The target is a bacterial adenylylsulfate kinase.

Target sequence: MFVLLLTGPPGAGKSSVLTALHDRLGEAGVSNAMIEVDELERCYPPLGTERAIAHVGMLCASYREAGYELLFLTATVEDDDYGHALLAATGAEGHLLARLEADPDTLRTRIVEREPAGWAGLDDLVEASQLLAGSMPTLSGVDVVLSTEGRDPESVADDLEAALRERSPALLAVGVQSSDH

Starting minibinder sequence: MNIIKHITVRGLYVFVSLAEWLRSALESGDDERARRFYRDILEEFKVKEGFSVEEIRETLREKFGITDFPQ

This is the structural model for those sequences.
């Protein structure tokens, strides 16, 4: 199993870009699976980070058993320890770590458009995103950095697909996985 | 001190949800729900993250207007 981990600050376009990549590969007949890691933590009572990472491992093992060879993860990776723990939990034989970026004003605009008006955390999320935009360039092991500034998700997905093909054309082979069942 | 600047983005979503639910429970006089949500905040941000009760209460007062804290 090969894993693409897509990270970036809130508002950088992680979900939209990864959805565009997933959809186009599916249309082309390339078997793949997608996990939005941040959605696995939507629990009450709140779920601890170690258990959320264990859930990623369980999902990856299940997809591998079902025959998926290419897996996409999106997560807000705020430090190297978390990113390393996620990748280790996947049990992947290889991976590509990609980071999306956008200008601070673009991050703010996208967050404001996405979140409910009057939400008490809105200003704090914008500030957190802009701080992460400044600190995420220090993450180790990032294989590709892509700007989403002024680009539609499909255009950015083209660059991710090219990066996967450069790593190994076999990753994009048609009709190899469980999607043929 | 405002703890929000020192937690993760996921921690921010958790804190804001619990704080809004705590405020709503207090406003409605639901003492059982207020105690539960306040306990959840302390478990996540005092016990697990290591913030002091005073830092958490200051953030709840400053950002959410919460001044009466359940036991």
């Amino acid at each position: 199993m090969f894993v693409l981990l897509l990270t970036g600050p809130p508002g950088a376009g992680k979900s939209s870009v990864l959805t565009a990549l997933h959809d186009r590969l599916g249309e082309a007949g390339v078997s793949n699976a997608m996990i939005e890691v941040d959605e696995l933590e939507r629990c009450y009572p709140p779920l601890g980070t170690e258990r959320a990472i264990a859930h990623v491992g369980m999902l990856c093992a299940s997809y591998r058993e079902a025959g998926y060879e290419l897996l996409f993860l999106t997560a807000t990776v705020e430090d190297d320890d978390y990113g390393h723990a996620l990748l280790a939990a996947t049990g992947a034989e290889g991976h590509l770590l990609a980071r999306l970026e956008a200008d601070p004003d673009t991050l703010r605009t996208r967050i404001v458009e996405r979140e409910p008006a009057g939400w008490a955390g809105l200003d704090d999320l914008v500030e957190a995103s802009q701080l992460l935009a400044g600190s995420m360039p220090t993450l180790s092991g990032v294989d590709v950095v892509l700007s989403t500034e002024g680009r539609d998700p499909e255009s950015v997905a083209d660059d991710l697909e090219a990066a996967l093909r450069e790593r190994s054309p076999a990753l994009l082979a048609v009709g190899v996985q469980s999607s043929d069942h | 001190m405002n703890i929000i600047k020192h937690i993760t983005v996921r921690g921010l979503y958790v804190f804001v949800s619990l704080a809004e639910w705590l405020r709503s429970a207090l406003e409605s006089g639901d003492d059982e729900r207020a105690r539960r949500f306040y306990r959840d905040i302390l478990e996540e941000f005092k016990v697990k993250e290591g913030f002091s009760v005073e830092e958490i209460r200051e953030t709840l007062r400053e950002k959410f207007g919460i001044t009466d804290f359940p036991q």

All structures and effects on binding described here are computed, not measured.

## Design 1

Problem. In the binder's second helix, D40 hydrogen-bonds to and rests against target Y44, while E44 lies against target P46. How does D40S/E44D compare with the starting sequence, the first baseline?

Solution. It is expected to reduce affinity and is dropped. S40 has no lasting target contact, and D44 only grazes P46. The shorter side chains probably cannot reach this target loop well.

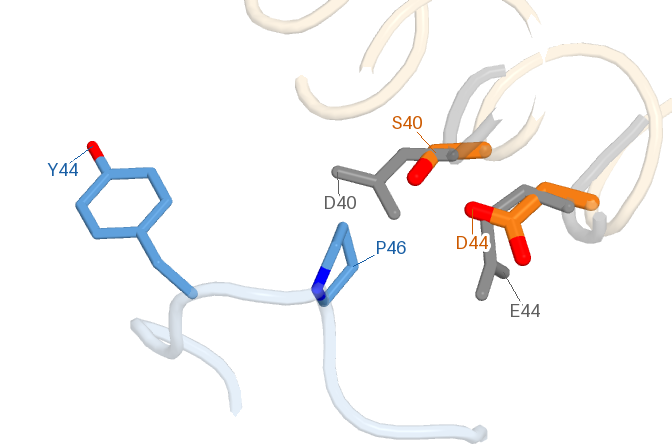
D40S/E44D near target Y44 and P46, with old side chains gray, new ones orange and target residues blue. In every panel, a dashed line is a polar contact in that particular model; some don't hold up in repeat predictions, and the text doesn't count them.

## Design 2

Problem. Binder V9, in the first helix, sits against target P10 and makes a backbone hydrogen bond to E78. Binder E20 and E44 touch target A120 and P46, respectively, and binder K63 forms a salt bridge with target D124. What does V9R/E20I/E44V/K63R do?

Solution. It scores far below the baseline, with no reliable placement on the target. A long, charged arginine may fit poorly in valine's place, but no replacement is isolated.

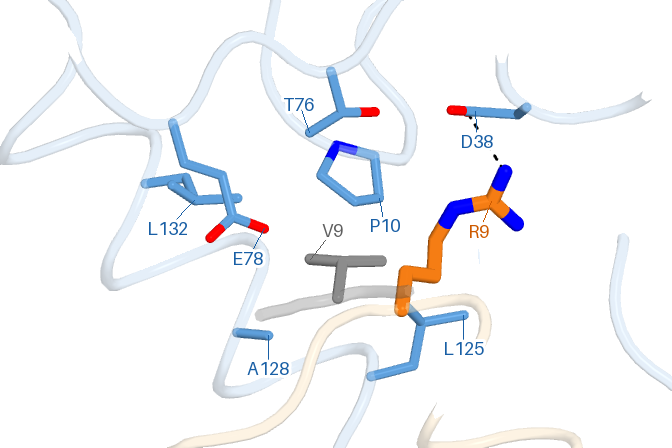
V9R near target P10, T76, E78 and L125.

## Design 3

Problem. In the binder's first helix, Y13 hydrogen-bonds to target E115 and contacts W119 and L125, while V16 covers target W119, A120 and G121. What follows from V9D/Y13R/V16Y/E44W, which also alters the contacts with target P10 and P46?

Solution. Affinity is expected to fall sharply, and the binding arrangement is uncertain. D9 would bring a negative charge near target E78, and R13 gives up an aromatic ring. Either could hurt, as could the bulkier Y16 and W44.

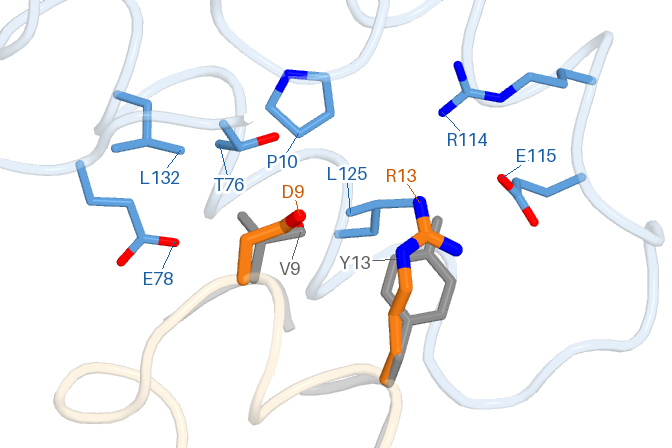
V9D/Y13R near target P10, E78, E115 and L125.

## Design 4

Problem. Binder I4 touches target D124, R10 touches target E41, and L18 brushes target Y44 and P46. How does I4V/R10A/Y13M/L18E fare, with Y13's bond to target E115 also involved?

Solution. The design lands far below the baseline. V4 scarcely reaches D124, though A10 still meets E41. M13 keeps the contacts with W119 and L125 but loses the hydrogen bond. Binder E18 and S17 engage target Y44, while F37 and D40 let go of it. Those losses plausibly outweigh the gains.

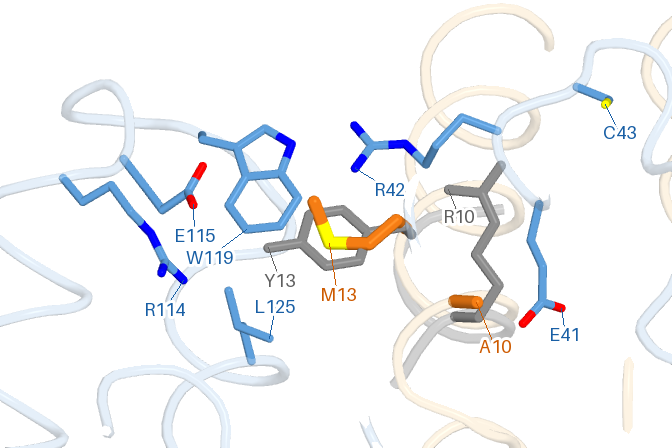
Y13M/R10A near target E41, E115, W119 and L125.

## Design 5

Problem. I4, in the binder's N-terminal loop, leans on target D124. F64, in its third helix, leans on target A120. What is the effect of I4L/F64L?

Solution. The pair is expected to enhance affinity and becomes the baseline. Both leucines keep the old contacts, and binder N2 gains a hydrogen bond to D124. Leucine's shape may let the N-terminal loop settle closer, although the credit cannot be divided between the replacements.

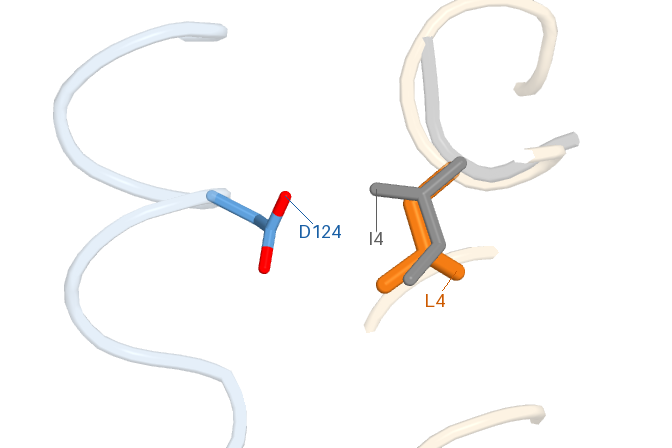
I4L beside target D124.

## Design 6

Problem. Binder L12, in the first helix, presses against target W119 and D124, and L64 against target A120. What happens with L12A/L64I?

Solution. A large drop in affinity is expected, and the model cannot place the binder with confidence. Alanine removes much of leucine's nonpolar surface and probably leaves a gap beside W119, though I64 may contribute.

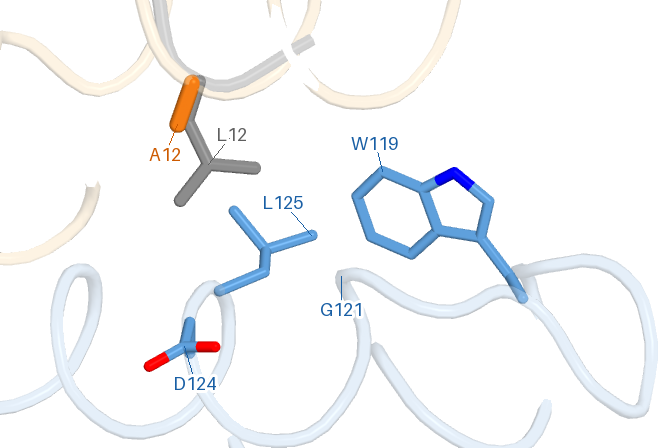
L12A near target W119, G121, D124 and L125.

## Design 7

Problem. In the binder's N-terminal loop, L4 contacts target D124 and K5 forms a salt bridge with target E127. Where does L4K/K5Y rank?

Solution. It scores below the baseline. K4 forms salt bridges with both D124 and E127, while Y5 hydrogen-bonds to E127 and touches target L131. However, binder N2 loses its bond to D124. The new charge pairs, perhaps weakened by surrounding water, apparently do not make up for the original arrangement.

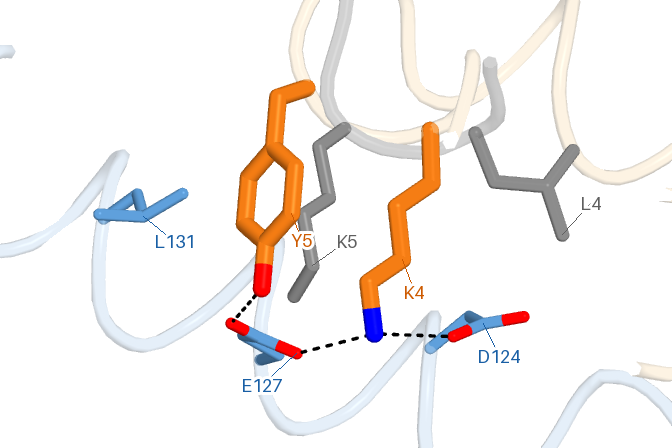
L4K/K5Y near target D124, E127 and L131.

## Design 8

Problem. Binder M1 and I7 have no persistent target contact, T8 rests on target E78, and R36 skims target Y44. How does M1F/I7V/T8S/R36Q compare?

Solution. It scores above the baseline and takes its place, retaining I4L/F64L. F1 and V7 still make no lasting contact, S8 and Q36 only graze E78 and Y44, and binder R10 loses a salt bridge with target E41. The contacts do not explain the gain.

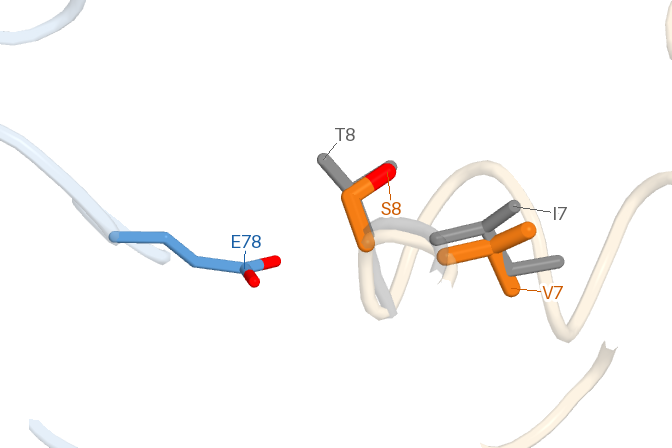
T8S/I7V with target E78.

## Design 9

Problem. Binder L12 lies against target W119, D124 and L125, and L18, further along the same helix, against target Y44. What does L12E/L18F do?

Solution. It is expected to reduce affinity greatly. E12 hydrogen-bonds to the backbone of L125 but loses W119 and puts a negative charge beside D124. F18 contacts both Y44 and P46. Together with L12A in design 6, this suggests that position 12 needs a substantial nonpolar side chain, although neither replacement is tested alone.

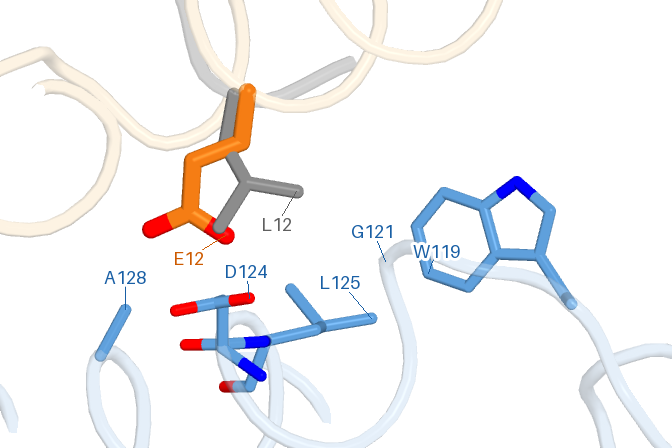
L12E near target W119, D124, L125 and A128.

## Design 10

Problem. Binder V16 covers target W119, A120 and G121, while K63, in the third helix, pairs with target D124. What is the result of V16L/K63D?

Solution. The score falls far below the baseline's. D63 sets a like charge next to D124, and L16 loses A120. Binder N2, L12 and L64 also lose contacts with D124, W119 and A120, respectively. Repulsion in place of a salt bridge is a likely cause, though leucine's shape may add to it.

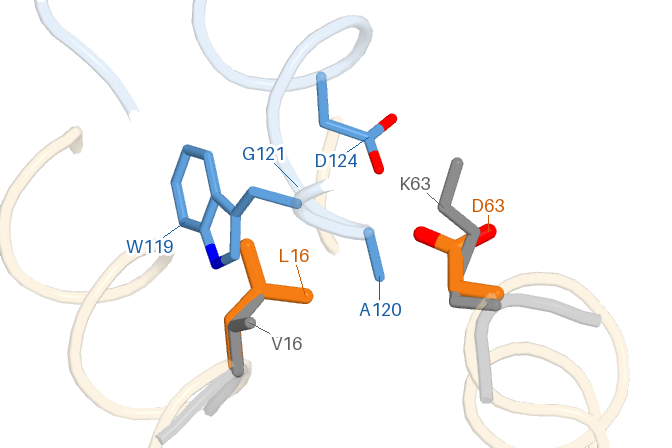
V16L/K63D near target W119, A120, G121 and D124.

## Design 11

Problem. Binder V16 and L64 both meet target A120, and V16 also reaches W119 and G121. How does V16I/L64I fare?

Solution. Affinity is expected to stay about the same, and the baseline is kept. I16, branched near the backbone like valine, preserves the contacts, while I64 only brushes A120. Tolerance of L64I here points to L12A as the likelier problem in design 6.

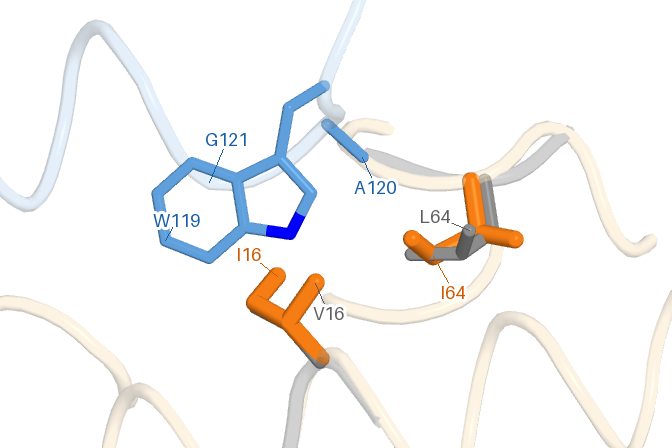
V16I/L64I near target W119, A120 and G121.

## Design 12

Problem. Binder V9 nestles against target P10, T76 and E78, V16 covers target W119 to G121, E20 skims target W119 and A120, and F37 contacts target Y44. What follows from V9I/V16A/E20I/F37V?

Solution. This design scores far below the baseline. I9 loses T76 but reaches target L125, A128 and L132. A16 keeps only W119, which I20 merely grazes. V37 leaves Y44, and binder L18's contact and D40's hydrogen bond there also disappear. Thinner packing at positions 16 and 37 probably outweighs isoleucine's added reach.

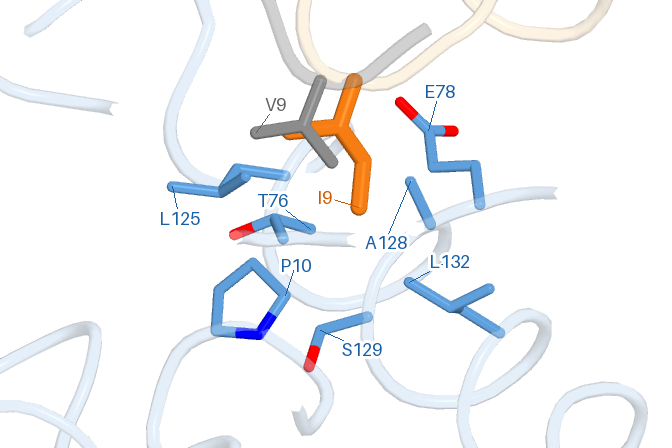
V9I near target P10, T76, E78, L125, A128 and L132.

## Design 13

Problem. Binder V9 contacts target P10, T76 and E78, Q36 brushes target Y44, D40 hydrogen-bonds to Y44, and L64 touches target A120. What does V9T/Q36K/D40W/L64E do?

Solution. Much lower affinity is expected, and no dependable complex emerges. T9 and E64 put polar groups at nonpolar contacts, and bulky W40 lacks the carboxylate that suits a tyrosine hydroxyl. Any of these could be responsible.

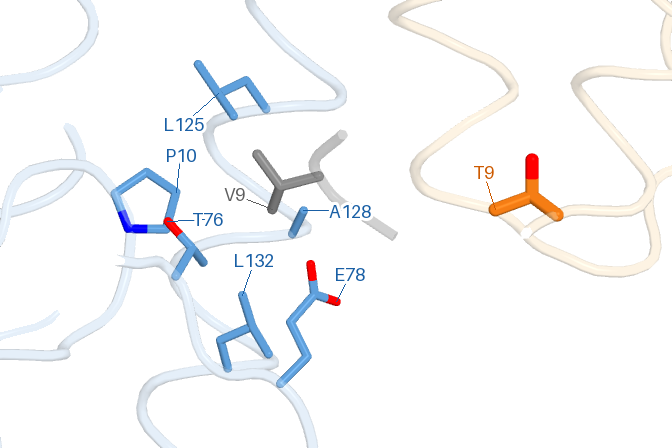
V9T laid onto the baseline's pose near target P10, T76 and E78.

## Design 14

Problem. Binder V16 and L64 contact target A120, L18 contacts target Y44, and E44 contacts target P46. Where does V16I/L18V/E44I/L64M rank?

Solution. It comes in below the baseline. I16, V18 and I44 keep their partners, but M64 hardly reaches A120. Binder V9 loses its packing against target T76 and E78, and binder R10's hydrogen bond moves from the backbone of target L47 to that of E41. Since design 11 tolerates V16I, the other replacements may be shifting the first helix.

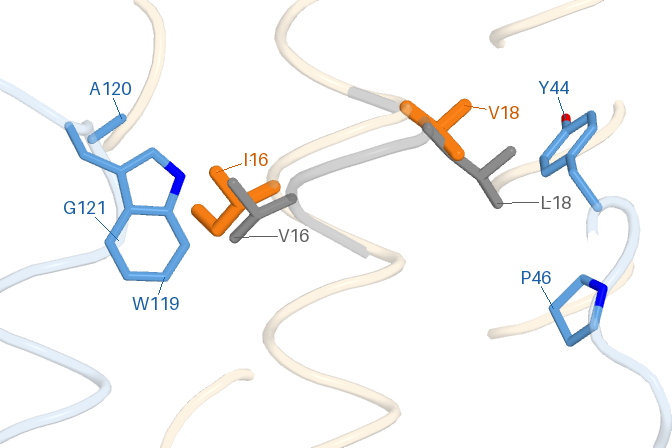
V16I/L18V near target Y44, P46, W119, A120 and G121.

## Design 15

Problem. Binder V9 sits against target P10, T76 and E78, while R10 touches target E41 and hydrogen-bonds to the backbone of L47. Binder E44 and L64 meet target P46 and A120. What happens with V9F/R10K/E44R/L64N?

Solution. The design is expected to reduce affinity sharply, and its position on the target is unresolved. Phenylalanine may be too large for valine's site, and lysine may not reproduce arginine's hydrogen bonding, but the causes cannot be separated.

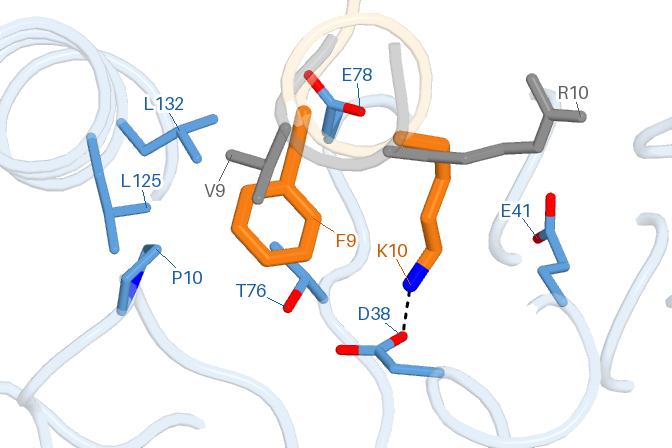
V9F/R10K near target P10, E41, T76 and E78.

## Design 16

Problem. Binder Y13 hydrogen-bonds to target E115 and contacts W119 and L125. Binder E20 skims target W119 and A120, E44 touches target P46, and K63 pairs with target D124. How does Y13W/E20R/E44S/K63R compare?

Solution. It scores far below the baseline. W13 keeps the packing but loses the hydrogen bond, and S44 barely reaches P46. R20 lies against W119 and A120, and R63 preserves the salt bridge, yet binder L12 and L64 lose L125 and A120. Every design that replaces Y13 fares much worse, suggesting that its hydroxyl and ring size matter, though other replacements always accompany it.

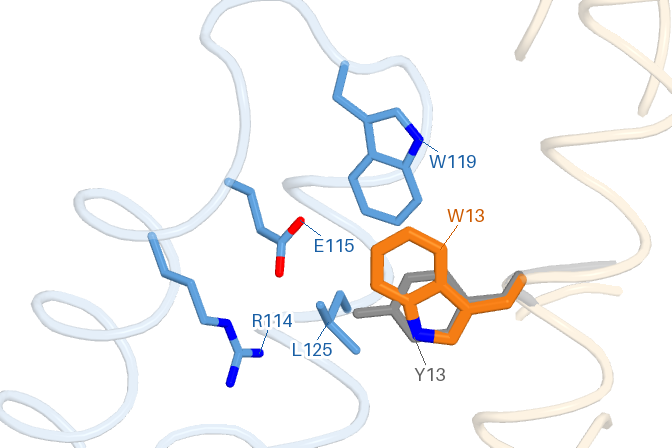
Y13W near target R114, E115, W119 and L125.

## What the target wants

The best design overall is design 8, which carries M1F/I4L/I7V/T8S/R36Q/F64L, scores above the start and has a confidently predicted interface.

Final sequence: FNILKHVSVRGLYVFVSLAEWLRSALESGDDERARQFYRDILEEFKVKEGFSVEEIRETLREKLGITDFPQ

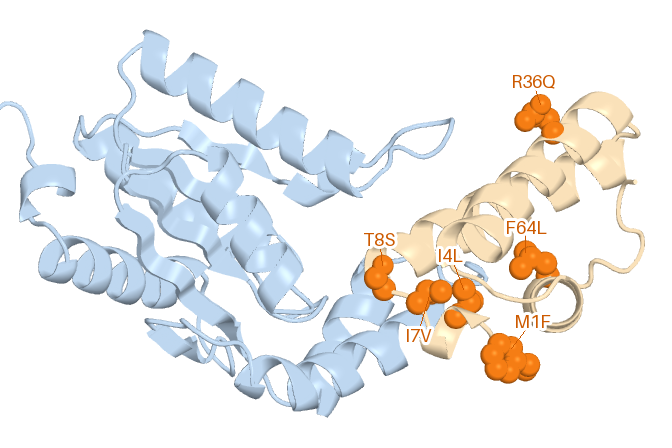
The final complex, with the target pale blue, the binder pale orange and side chains that differ from the start as orange spheres.

Because the replacements come in groups, preferences at single positions are inferences. The predictions favor keeping the contacts of the binder's first helix: compact V9 against target P10, T76 and E78, R10 reaching target E41 and L47, nonpolar L12 against target W119 and L125, Y13 bonded to target E115, and valine or isoleucine at position 16 over target W119 to G121.

Around target Y44 and P46, they favor binder L18, aromatic W21 and F37, hydrogen-bonding D40, and V14 and E44 within reach of the proline. The acidic target pair D124 and E127 suits positive charges at binder positions 63 and 5, supported by N2 and L4. Leucine at position 64 suits target A120.

The predictions disfavor acidic side chains at binder positions 12 and 63, charged or aromatic ones at 9, replacing Y13, and shrinking the side chains at 12, 16, 37 or 40. New contacts offer little predicted benefit when established ones are lost along the way.